# Side-chain edits in a minibinder against an HTH cro/C1-type domain

Target, from an HTH cro/C1-type domain-containing protein: MSNNISKSNIAKNMKKLRQEKGISQDRLSKLADLSLNTVVNIETGNNPNPTIETLEKITKALEVSIDELLTLKNK

Starting binder, 89 residues: SSILSKAEKEEIRESIDYGMDDLMSETVQKVQEIIQKQKEAVEAAGGEDEEEQLKRLQQIHDSLISIIVGAFKAIRDAIFDQVVAFLSQ

Backbone model:
Amino acid sequence: MSNNISKSNIAKNMKKLRQEKGISQDRLSKLADLSLNTVVNIETGNNPNPTIETLEKITKALEVSIDELLTLKNK
Amino acid sequence: SSILSKAEKEEIRESIDYGMDDLMSETVQKVQEIIQKQKEAVEAAGGEDEEEQLKRLQQIHDSLISIIVGAFKAIRDAIFDQVVAFLSQ
């Protein structure tokens, strides 16, 4: 299908997964133990390559794997 | 009873936060676009202090993001406080 599942798509995938759970960026930041600025910077594409530690925190909060975050197709 | 439960207050807060996420993100993205154009102009000029100018632009960018995020938090808090105050009269 699309080859846009690279790390550059983390912003769209993260937003989609967060919205599927119905939670705000602020609530995600608290669940993941990250600053709101960090969550906003990732979802806006300002930080297209977050650290593995940051990705692990996000995926634990969203209850998904890193593979799901990196490879989620646009629906 | 006219007093909101803790759970009801949390629902109102989350609704405000969730409803404002896209506007905040769009505002942040516009700033990113403006700063990126300025960085490209500095790179095209190729001046002797290019590296220092790019560092300044990055610092400005980071500060603006924090200002925007903080401003949206203040707006969300003000809306929440007004709604809760009205309902607690």

The site is largely polar. It includes the target's Lys15 and Arg18, a loop from Gly22 to Ser24, the helical residues Gln25 to Arg27, and a stretch from Leu36 to Asn46. The binder's first helix runs across it, with Glu14 and Tyr18 at the loop and Asp21 and Asp22 facing the target's Arg18 and Lys15. From the second helix, binder Val69 rests against target Leu36, Asn37 and Val40.

All structures and binding effects here are computed predictions, not experimental measurements.

## 1. D17N + R76K

This pair is predicted to be beneficial. On the first helix, binder Asp17 sits near another negative charge, target Asp26, whereas neutral Asn17 packs against it. On the second, Lys76 makes a salt bridge to the same aspartate, which Arg76 only grazes. Both changes suit an acidic neighbor, though this variant cannot separate their effects. Both are carried forward.

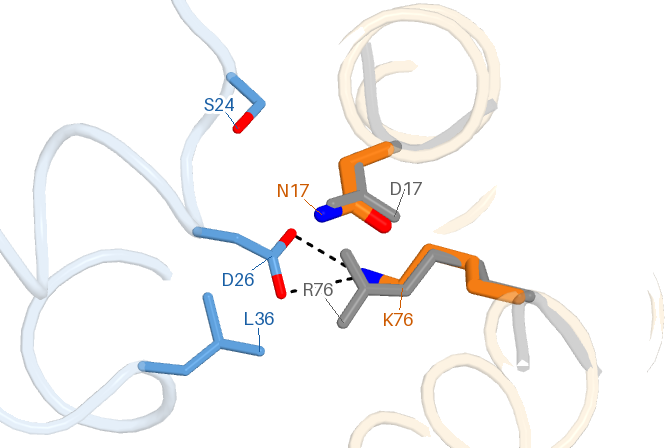
D17N + R76K near target Asp26 and Leu36, with old side chains in gray, new ones in orange and target residues in blue. Dashes in these pictures mark polar contacts in a single prediction; only those that persist from model to model count as bonds in the text.

## 2. E14D + N17D

Predicted affinity falls sharply with these edits. In the best design so far, binder Glu14 hydrogen-bonds to the side chain and backbone of target Ser24 and lies against Arg27. The variant has no reliable bound structure, but a shorter aspartate may fall short of Ser24, while Asp17 would return a negative charge beside target Asp26. Neither edit is kept.

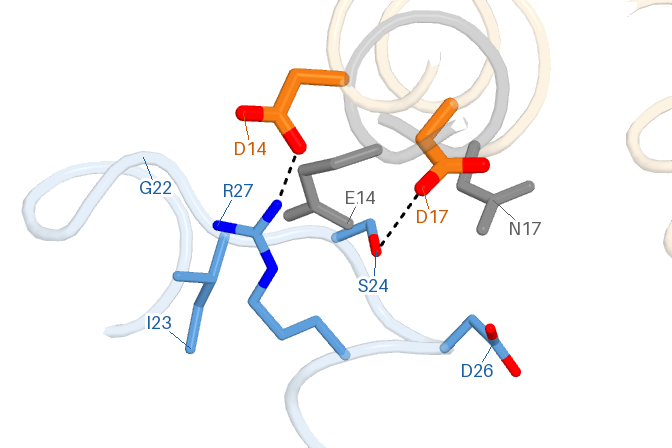
E14D + N17D with target Ser24, Asp26 and Arg27.

## 3. E14M

On its own, E14M is predicted to be very harmful, and it is dropped. The binder can no longer be placed with confidence. Methionine is about as long as glutamate but has no carboxylate, which suggests that the hydrogen bonds to target Ser24 matter more than filling the space.

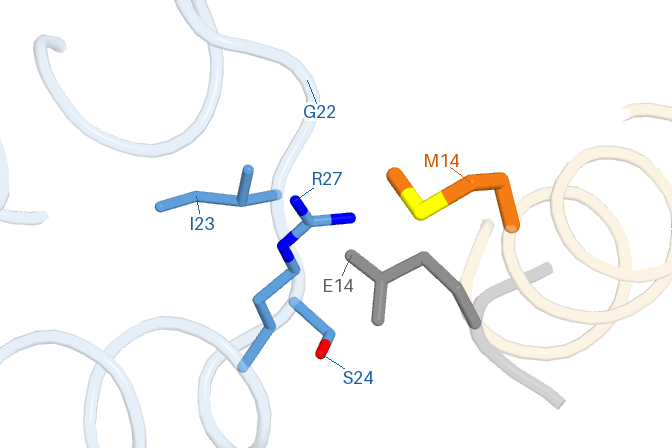
E14M beside target Gly22, Ile23, Ser24 and Arg27.

## 4. I65L

The I65L edit is predicted to be neutral. On the binder's second helix, either side chain only brushes target Asn41 and Asn46, so swapping hydrophobic isomers probably changes little. Binder Tyr18 picks up a contact with target Gln19 without evident benefit, and Ile65 stays.

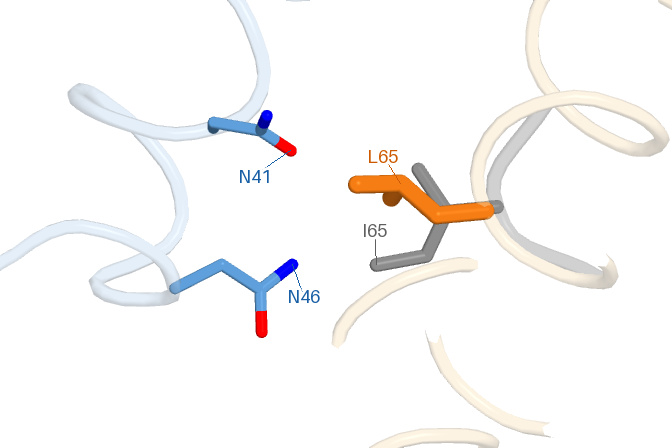
I65L near target Asn41 and Asn46.

## 5. S25Y + I65M

Together, these edits are predicted to destabilize the complex severely. Binder Ser25, on the first helix, hydrogen-bonds to target Gln25, while Ile65 is peripheral. A tyrosine ring may be too bulky for the serine's place, but with two edits and no trustworthy pose, that remains a guess. The pair is set aside.

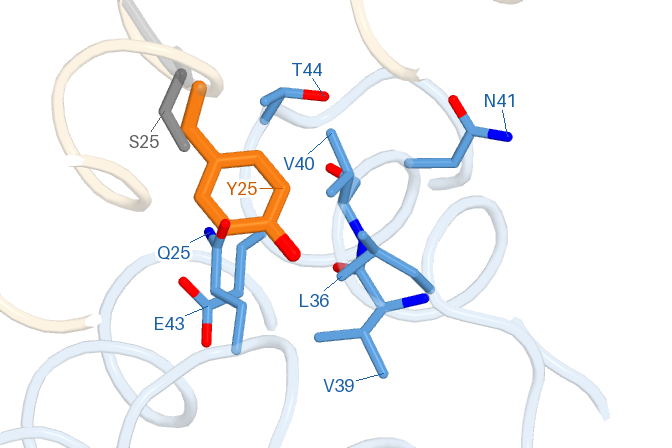
S25Y laid onto the earlier design's pose, among target Gln25, Val40, Glu43 and Thr44.

## 6. K76G

Replacing Lys76 with glycine is predicted to be harmless. The salt bridge to target Asp26 disappears, while binder Met24 gains contact with target Val40, and binder Lys73 meets target Leu36 and approaches the like-charged Lys30. The bridge seems dispensable, hinting that D17N matters more in variant 1, although the new packing could be compensating. Lys76 is retained.

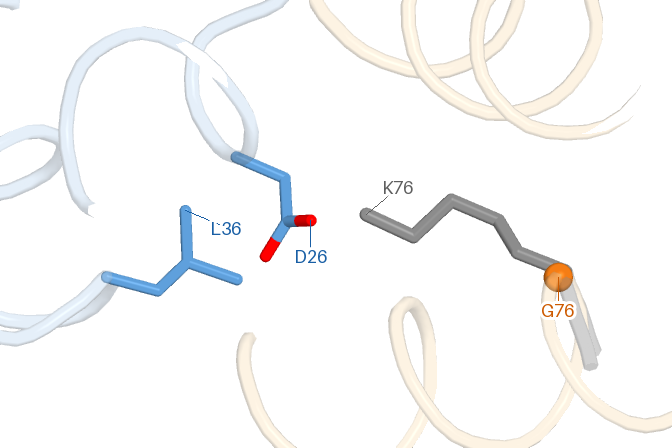
K76G with target Asp26 and Leu36.

## 7. S25N

Predicted affinity rises with S25N. Binder Asn25 keeps the serine's hydrogen bond to target Gln25, adds one to Glu43 and lies against Thr44. The longer amide, both donor and acceptor, appears to reach partners that a hydroxyl cannot. Binder Tyr18 and Met24 also gain contacts with target Gln19 and Val40, respectively. This becomes the best design so far.

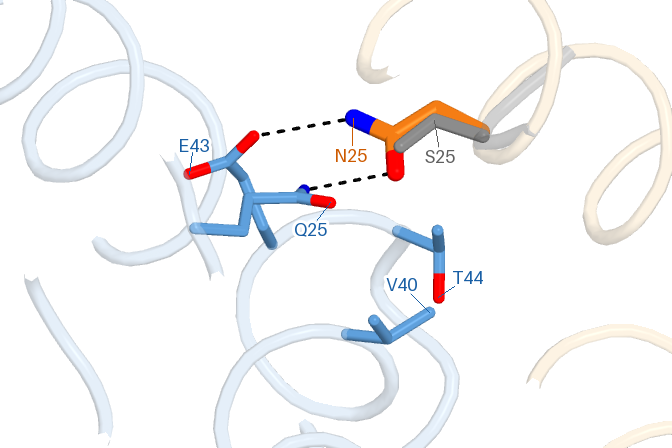
S25N among target Gln25, Val40, Glu43 and Thr44.

## 8. Q29E + H61L

This combination is predicted to stabilize the complex, and both edits are kept. On the second helix, Leu61 settles against target Asn46, which His61 hardly reaches. On the first, Glu29 gives up the contact that Gln29 makes with target Thr44.

Other binder residues adjust: Asp22 hydrogen-bonds to target Gln19, Gln58 bonds to target Asn46, and Gln32 switches from the side chain of target Thr44 to its backbone. Leucine's packing is a plausible source of the gain, but neither edit is tested alone.

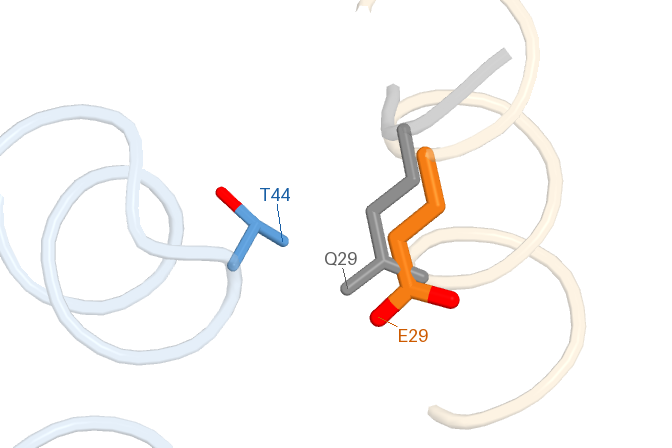
Q29E beside target Thr44.

## 9. L61S + V69Q

These edits are predicted to be strongly deleterious and are discarded. Ser61 loses touch with target Asn46, and binder Gln58 and Asp62 lose their hydrogen bonds to it. Gln69 still meets target Val40 and bonds to Asn41, but lacks valine's contact with target Leu36. One new hydrogen bond probably cannot repay the packing lost at both positions.

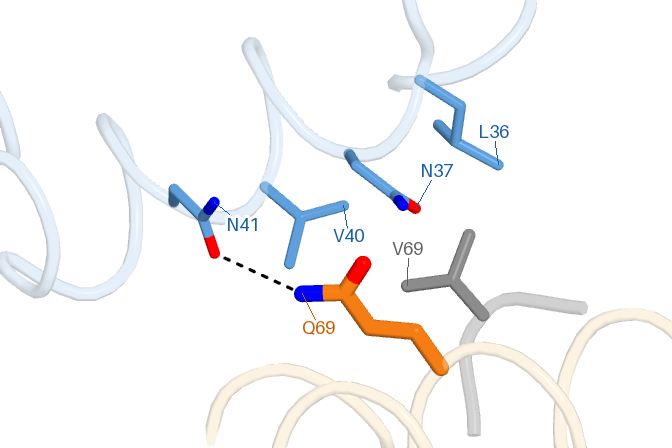
V69Q with target Leu36, Asn37, Val40 and Asn41.

## 10. E14Y + Y18M

Here predicted affinity falls steeply. Binder Tyr14 touches target Gly22 and bonds to its backbone, abandoning glutamate's contacts with target Ser24 and Arg27. Met18 keeps target Ile23 and Ser24 but loses Gly22. Losing the Ser24 hydrogen bonds is a likely cause, consistent with E14M, though Met18 may contribute. Both original residues stay.

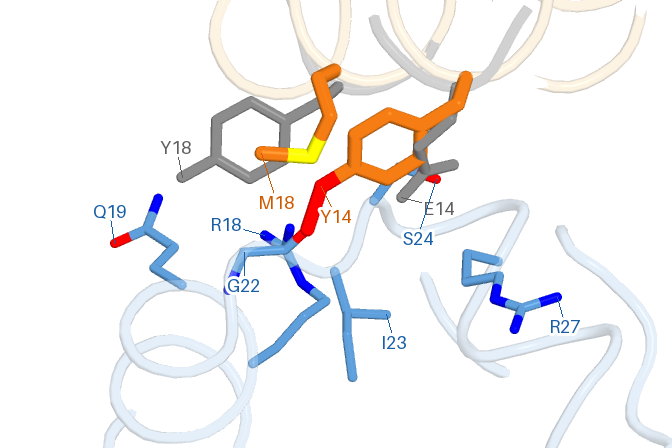
E14Y + Y18M along target Gly22, Ile23, Ser24 and Arg27.

## 11. Q58G + D62A

Predicted affinity is essentially unchanged by this pair. Both second-helix positions lose their hydrogen bonds to target Asn46, while binder Glu29 gains a contact with target Thr44. Such bonds may be worth little because water can replace them, which also makes them an unlikely explanation for variant 9. The edits are not adopted.

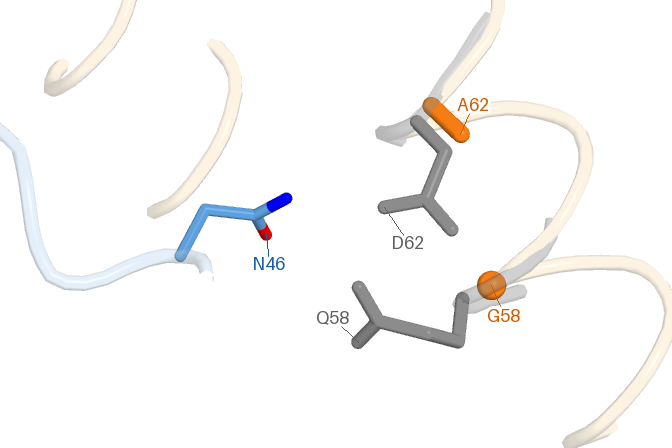
Q58G + D62A near target Asn46.

## 12. D22G + N25T

The two edits are predicted to be harmful and are left behind. Gly22 in the binder has no side chain to keep the salt bridge with target Lys15 or the hydrogen bond to Gln19. Thr25 still bonds to target Gln25 but misses Glu43 and Thr44. Either loss could matter, and glycine may also loosen the helix.

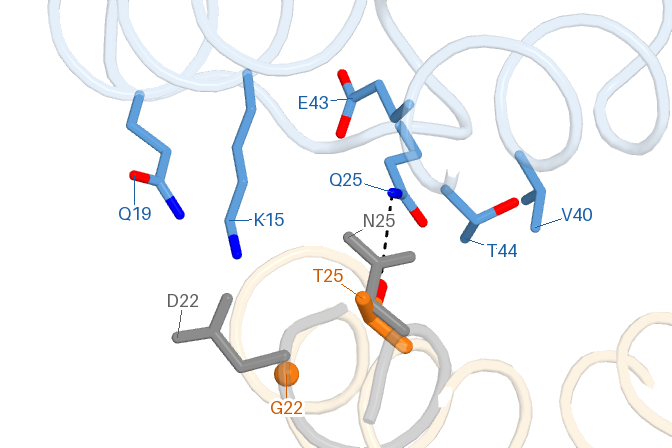
D22G + N25T with target Lys15, Gln19, Gln25 and Glu43.

## 13. N17H

This single edit is predicted to destabilize the complex greatly, so Asn17 remains. Histidine still lies against target Asp26, but binder Lys76 loses its salt bridge there and Met24 leaves target Val40. The larger ring may shift how the binder sits. Since variant 6 tolerates losing that bridge, the contacts do not fully explain the size of the drop.

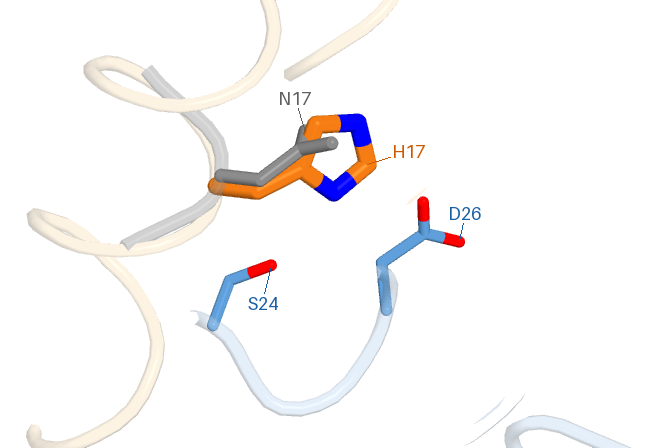
N17H beside target Ser24 and Asp26.

## 14. Q32N + I65K

A large fall in predicted affinity follows these edits, and neither is kept. The shorter Asn32 bonds to target Asn46 instead of the Thr44 backbone. Lys65 touches Asn46, as Ile65 does in the best design so far. Binder Gln58 and Asp62 lose their bonds to Asn46, but those look dispensable. The missing backbone bond or the new charge at position 65 is a likelier cause.

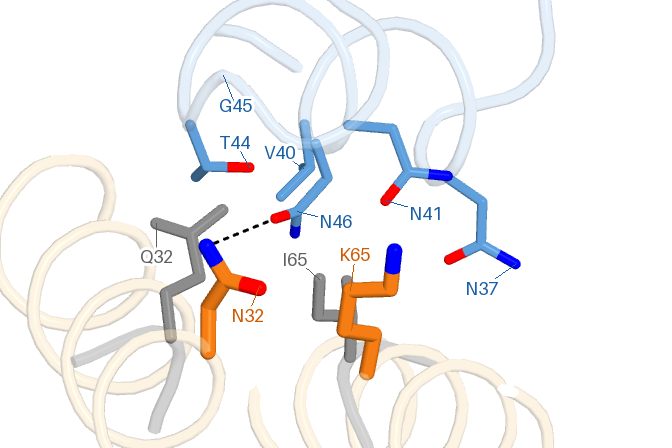
Q32N + I65K near target Asn41, Thr44 and Asn46.

## 15. D21T + K76R

This variant is predicted to be highly deleterious and is not carried forward. No dependable bound arrangement emerges. Binder Asp21 normally pairs with target Arg18, accepts a hydrogen bond from the Gln25 backbone and rests against Ser24. Neutral, branched threonine is unlikely to do all that. Because position 76 tolerates glycine, D21T is the stronger suspect, though it is not isolated.

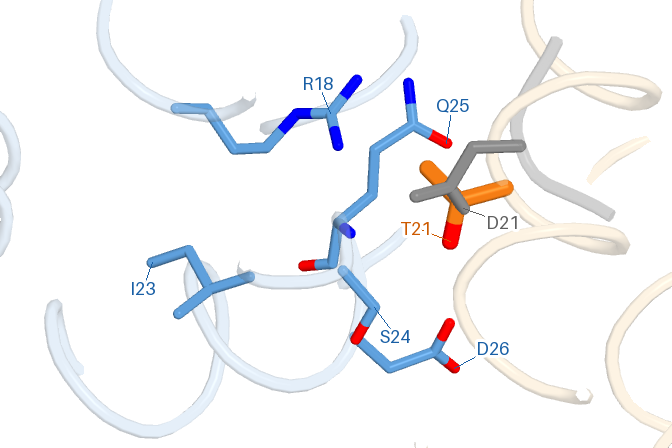
D21T laid onto the earlier design's pose, with target Arg18, Ser24, Gln25 and Asp26.

## 16. N25Y + Q32E

These substitutions are predicted to be very harmful, and both are rejected. The binding pose is uncertain. Tyrosine would replace Asn25's bonds to target Gln25 and Glu43 and may crowd the site, as suspected in variant 5. Glu32 lacks glutamine's hydrogen-bond donor, which could cost it the bond to the target's Thr44 backbone.

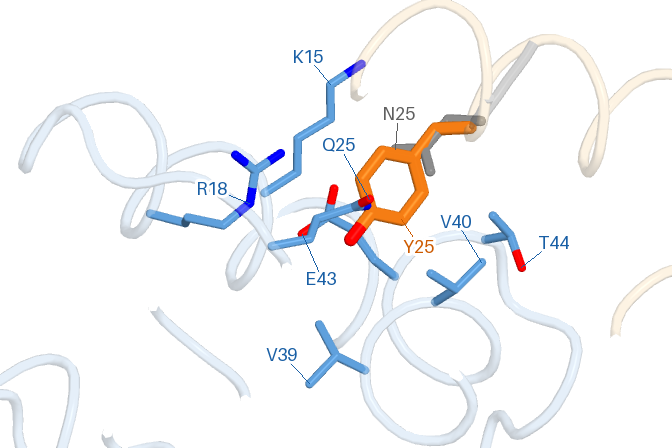
N25Y laid onto the earlier design's pose, among target Gln25, Val40, Glu43 and Thr44.

## 17. D62Y

Tyrosine at binder position 62 is predicted to be neutral. It exchanges aspartate's hydrogen bond to target Asn46 for one to that residue's backbone, and packs against target Asn41 and Asn46. With alanine also tolerated in variant 11, this position seems permissive, and added contact need not mean added benefit. Asp62 stays.

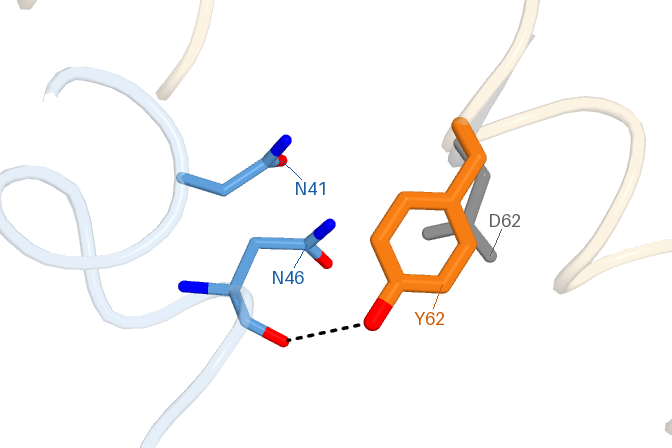
D62Y with target Asn41 and Asn46.

## 18. I65N + V69W

Predicted affinity drops heavily for this pair, which is discarded. The variant cannot be positioned reliably. Binder Val69 fits against target Leu36 and Val40, where tryptophan may be too large, and Asn65 removes a hydrophobic side chain beside target Asn46. Either could be responsible.

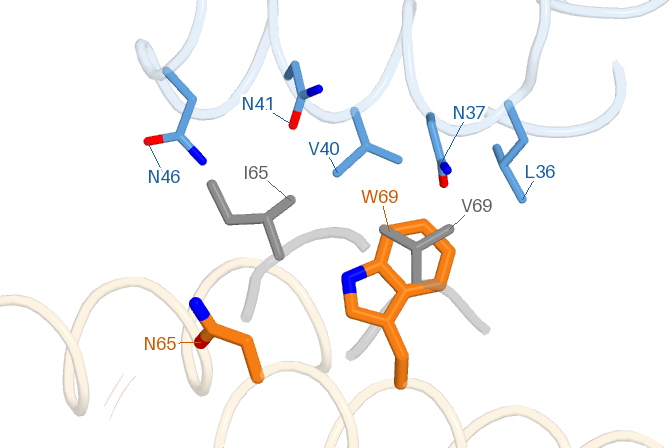
I65N + V69W near target Leu36, Val40 and Asn46.

## 19. E14D + N17D

Applied to the best design so far, the edits from variant 2 are again predicted to be deleterious, though less severely. Binder Asp14 scarcely reaches target Ser24 and Arg27 and loses the hydrogen bonds, while Asp17 puts its charge beside target Asp26. This supports the earlier reading of short reach and repulsion, perhaps cushioned by the edits kept since. Neither is adopted.

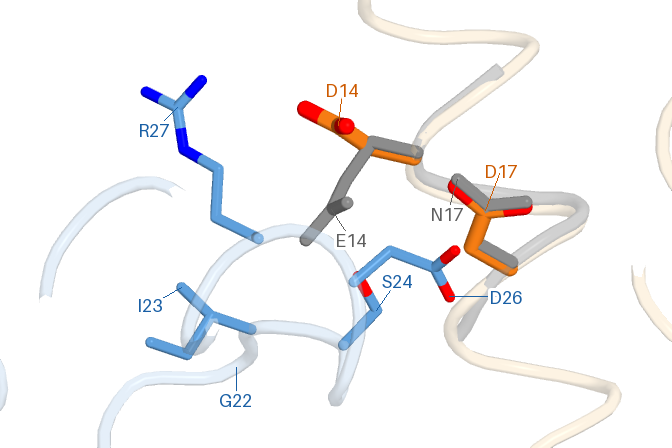
E14D + N17D beside target Ser24, Asp26 and Arg27.

## The best design and what this target wants

The best design overall is variant 8, which carries D17N + S25N + Q29E + H61L + R76K. Its interface is confidently modelled, and it is predicted to bind far better than the start.

Final sequence: SSILSKAEKEEIRESINYGMDDLMNETVEKVQEIIQKQKEAVEAAGGEDEEEQLKRLQQILDSLISIIVGAFKAIKDAIFDQVVAFLSQ

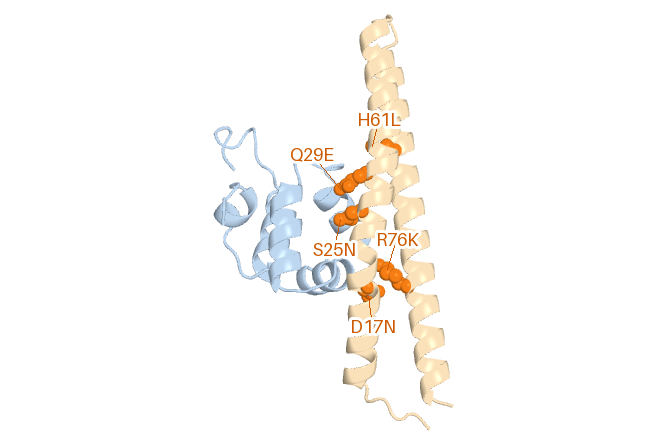
The whole final complex, with the target in pale blue, the binder in pale orange and side chains that differ from the start as orange spheres.

The predictions favor closely fitted polar side chains on the binder's first helix. Glu14 has the length and chemistry to bond to target Ser24, with Tyr18 covering the same loop. Asp21 and Asp22 meet target Arg18 and Lys15. Asparagine suits position 17, beside target Asp26, and position 25, between target Gln25 and Glu43. Gln32 reaches the target's Thr44 backbone.

On the second helix, the predictions favor moderately sized hydrophobic residues: Leu61 and Ile65 against target Asn46, and Val69 against target Leu36 and Val40. Binder positions 58, 62 and 76 appear more forgiving.

They disfavor replacing Glu14, placing an acid or histidine at 17, removing the acids at 21 and 22, adding large rings at 25 or 69, and making the second helix's hydrophobic contacts polar. Much of this rests on paired edits, so the firmest preferences are those tested singly: glutamate over methionine at 14, asparagine over histidine at 17, and asparagine over serine at 25.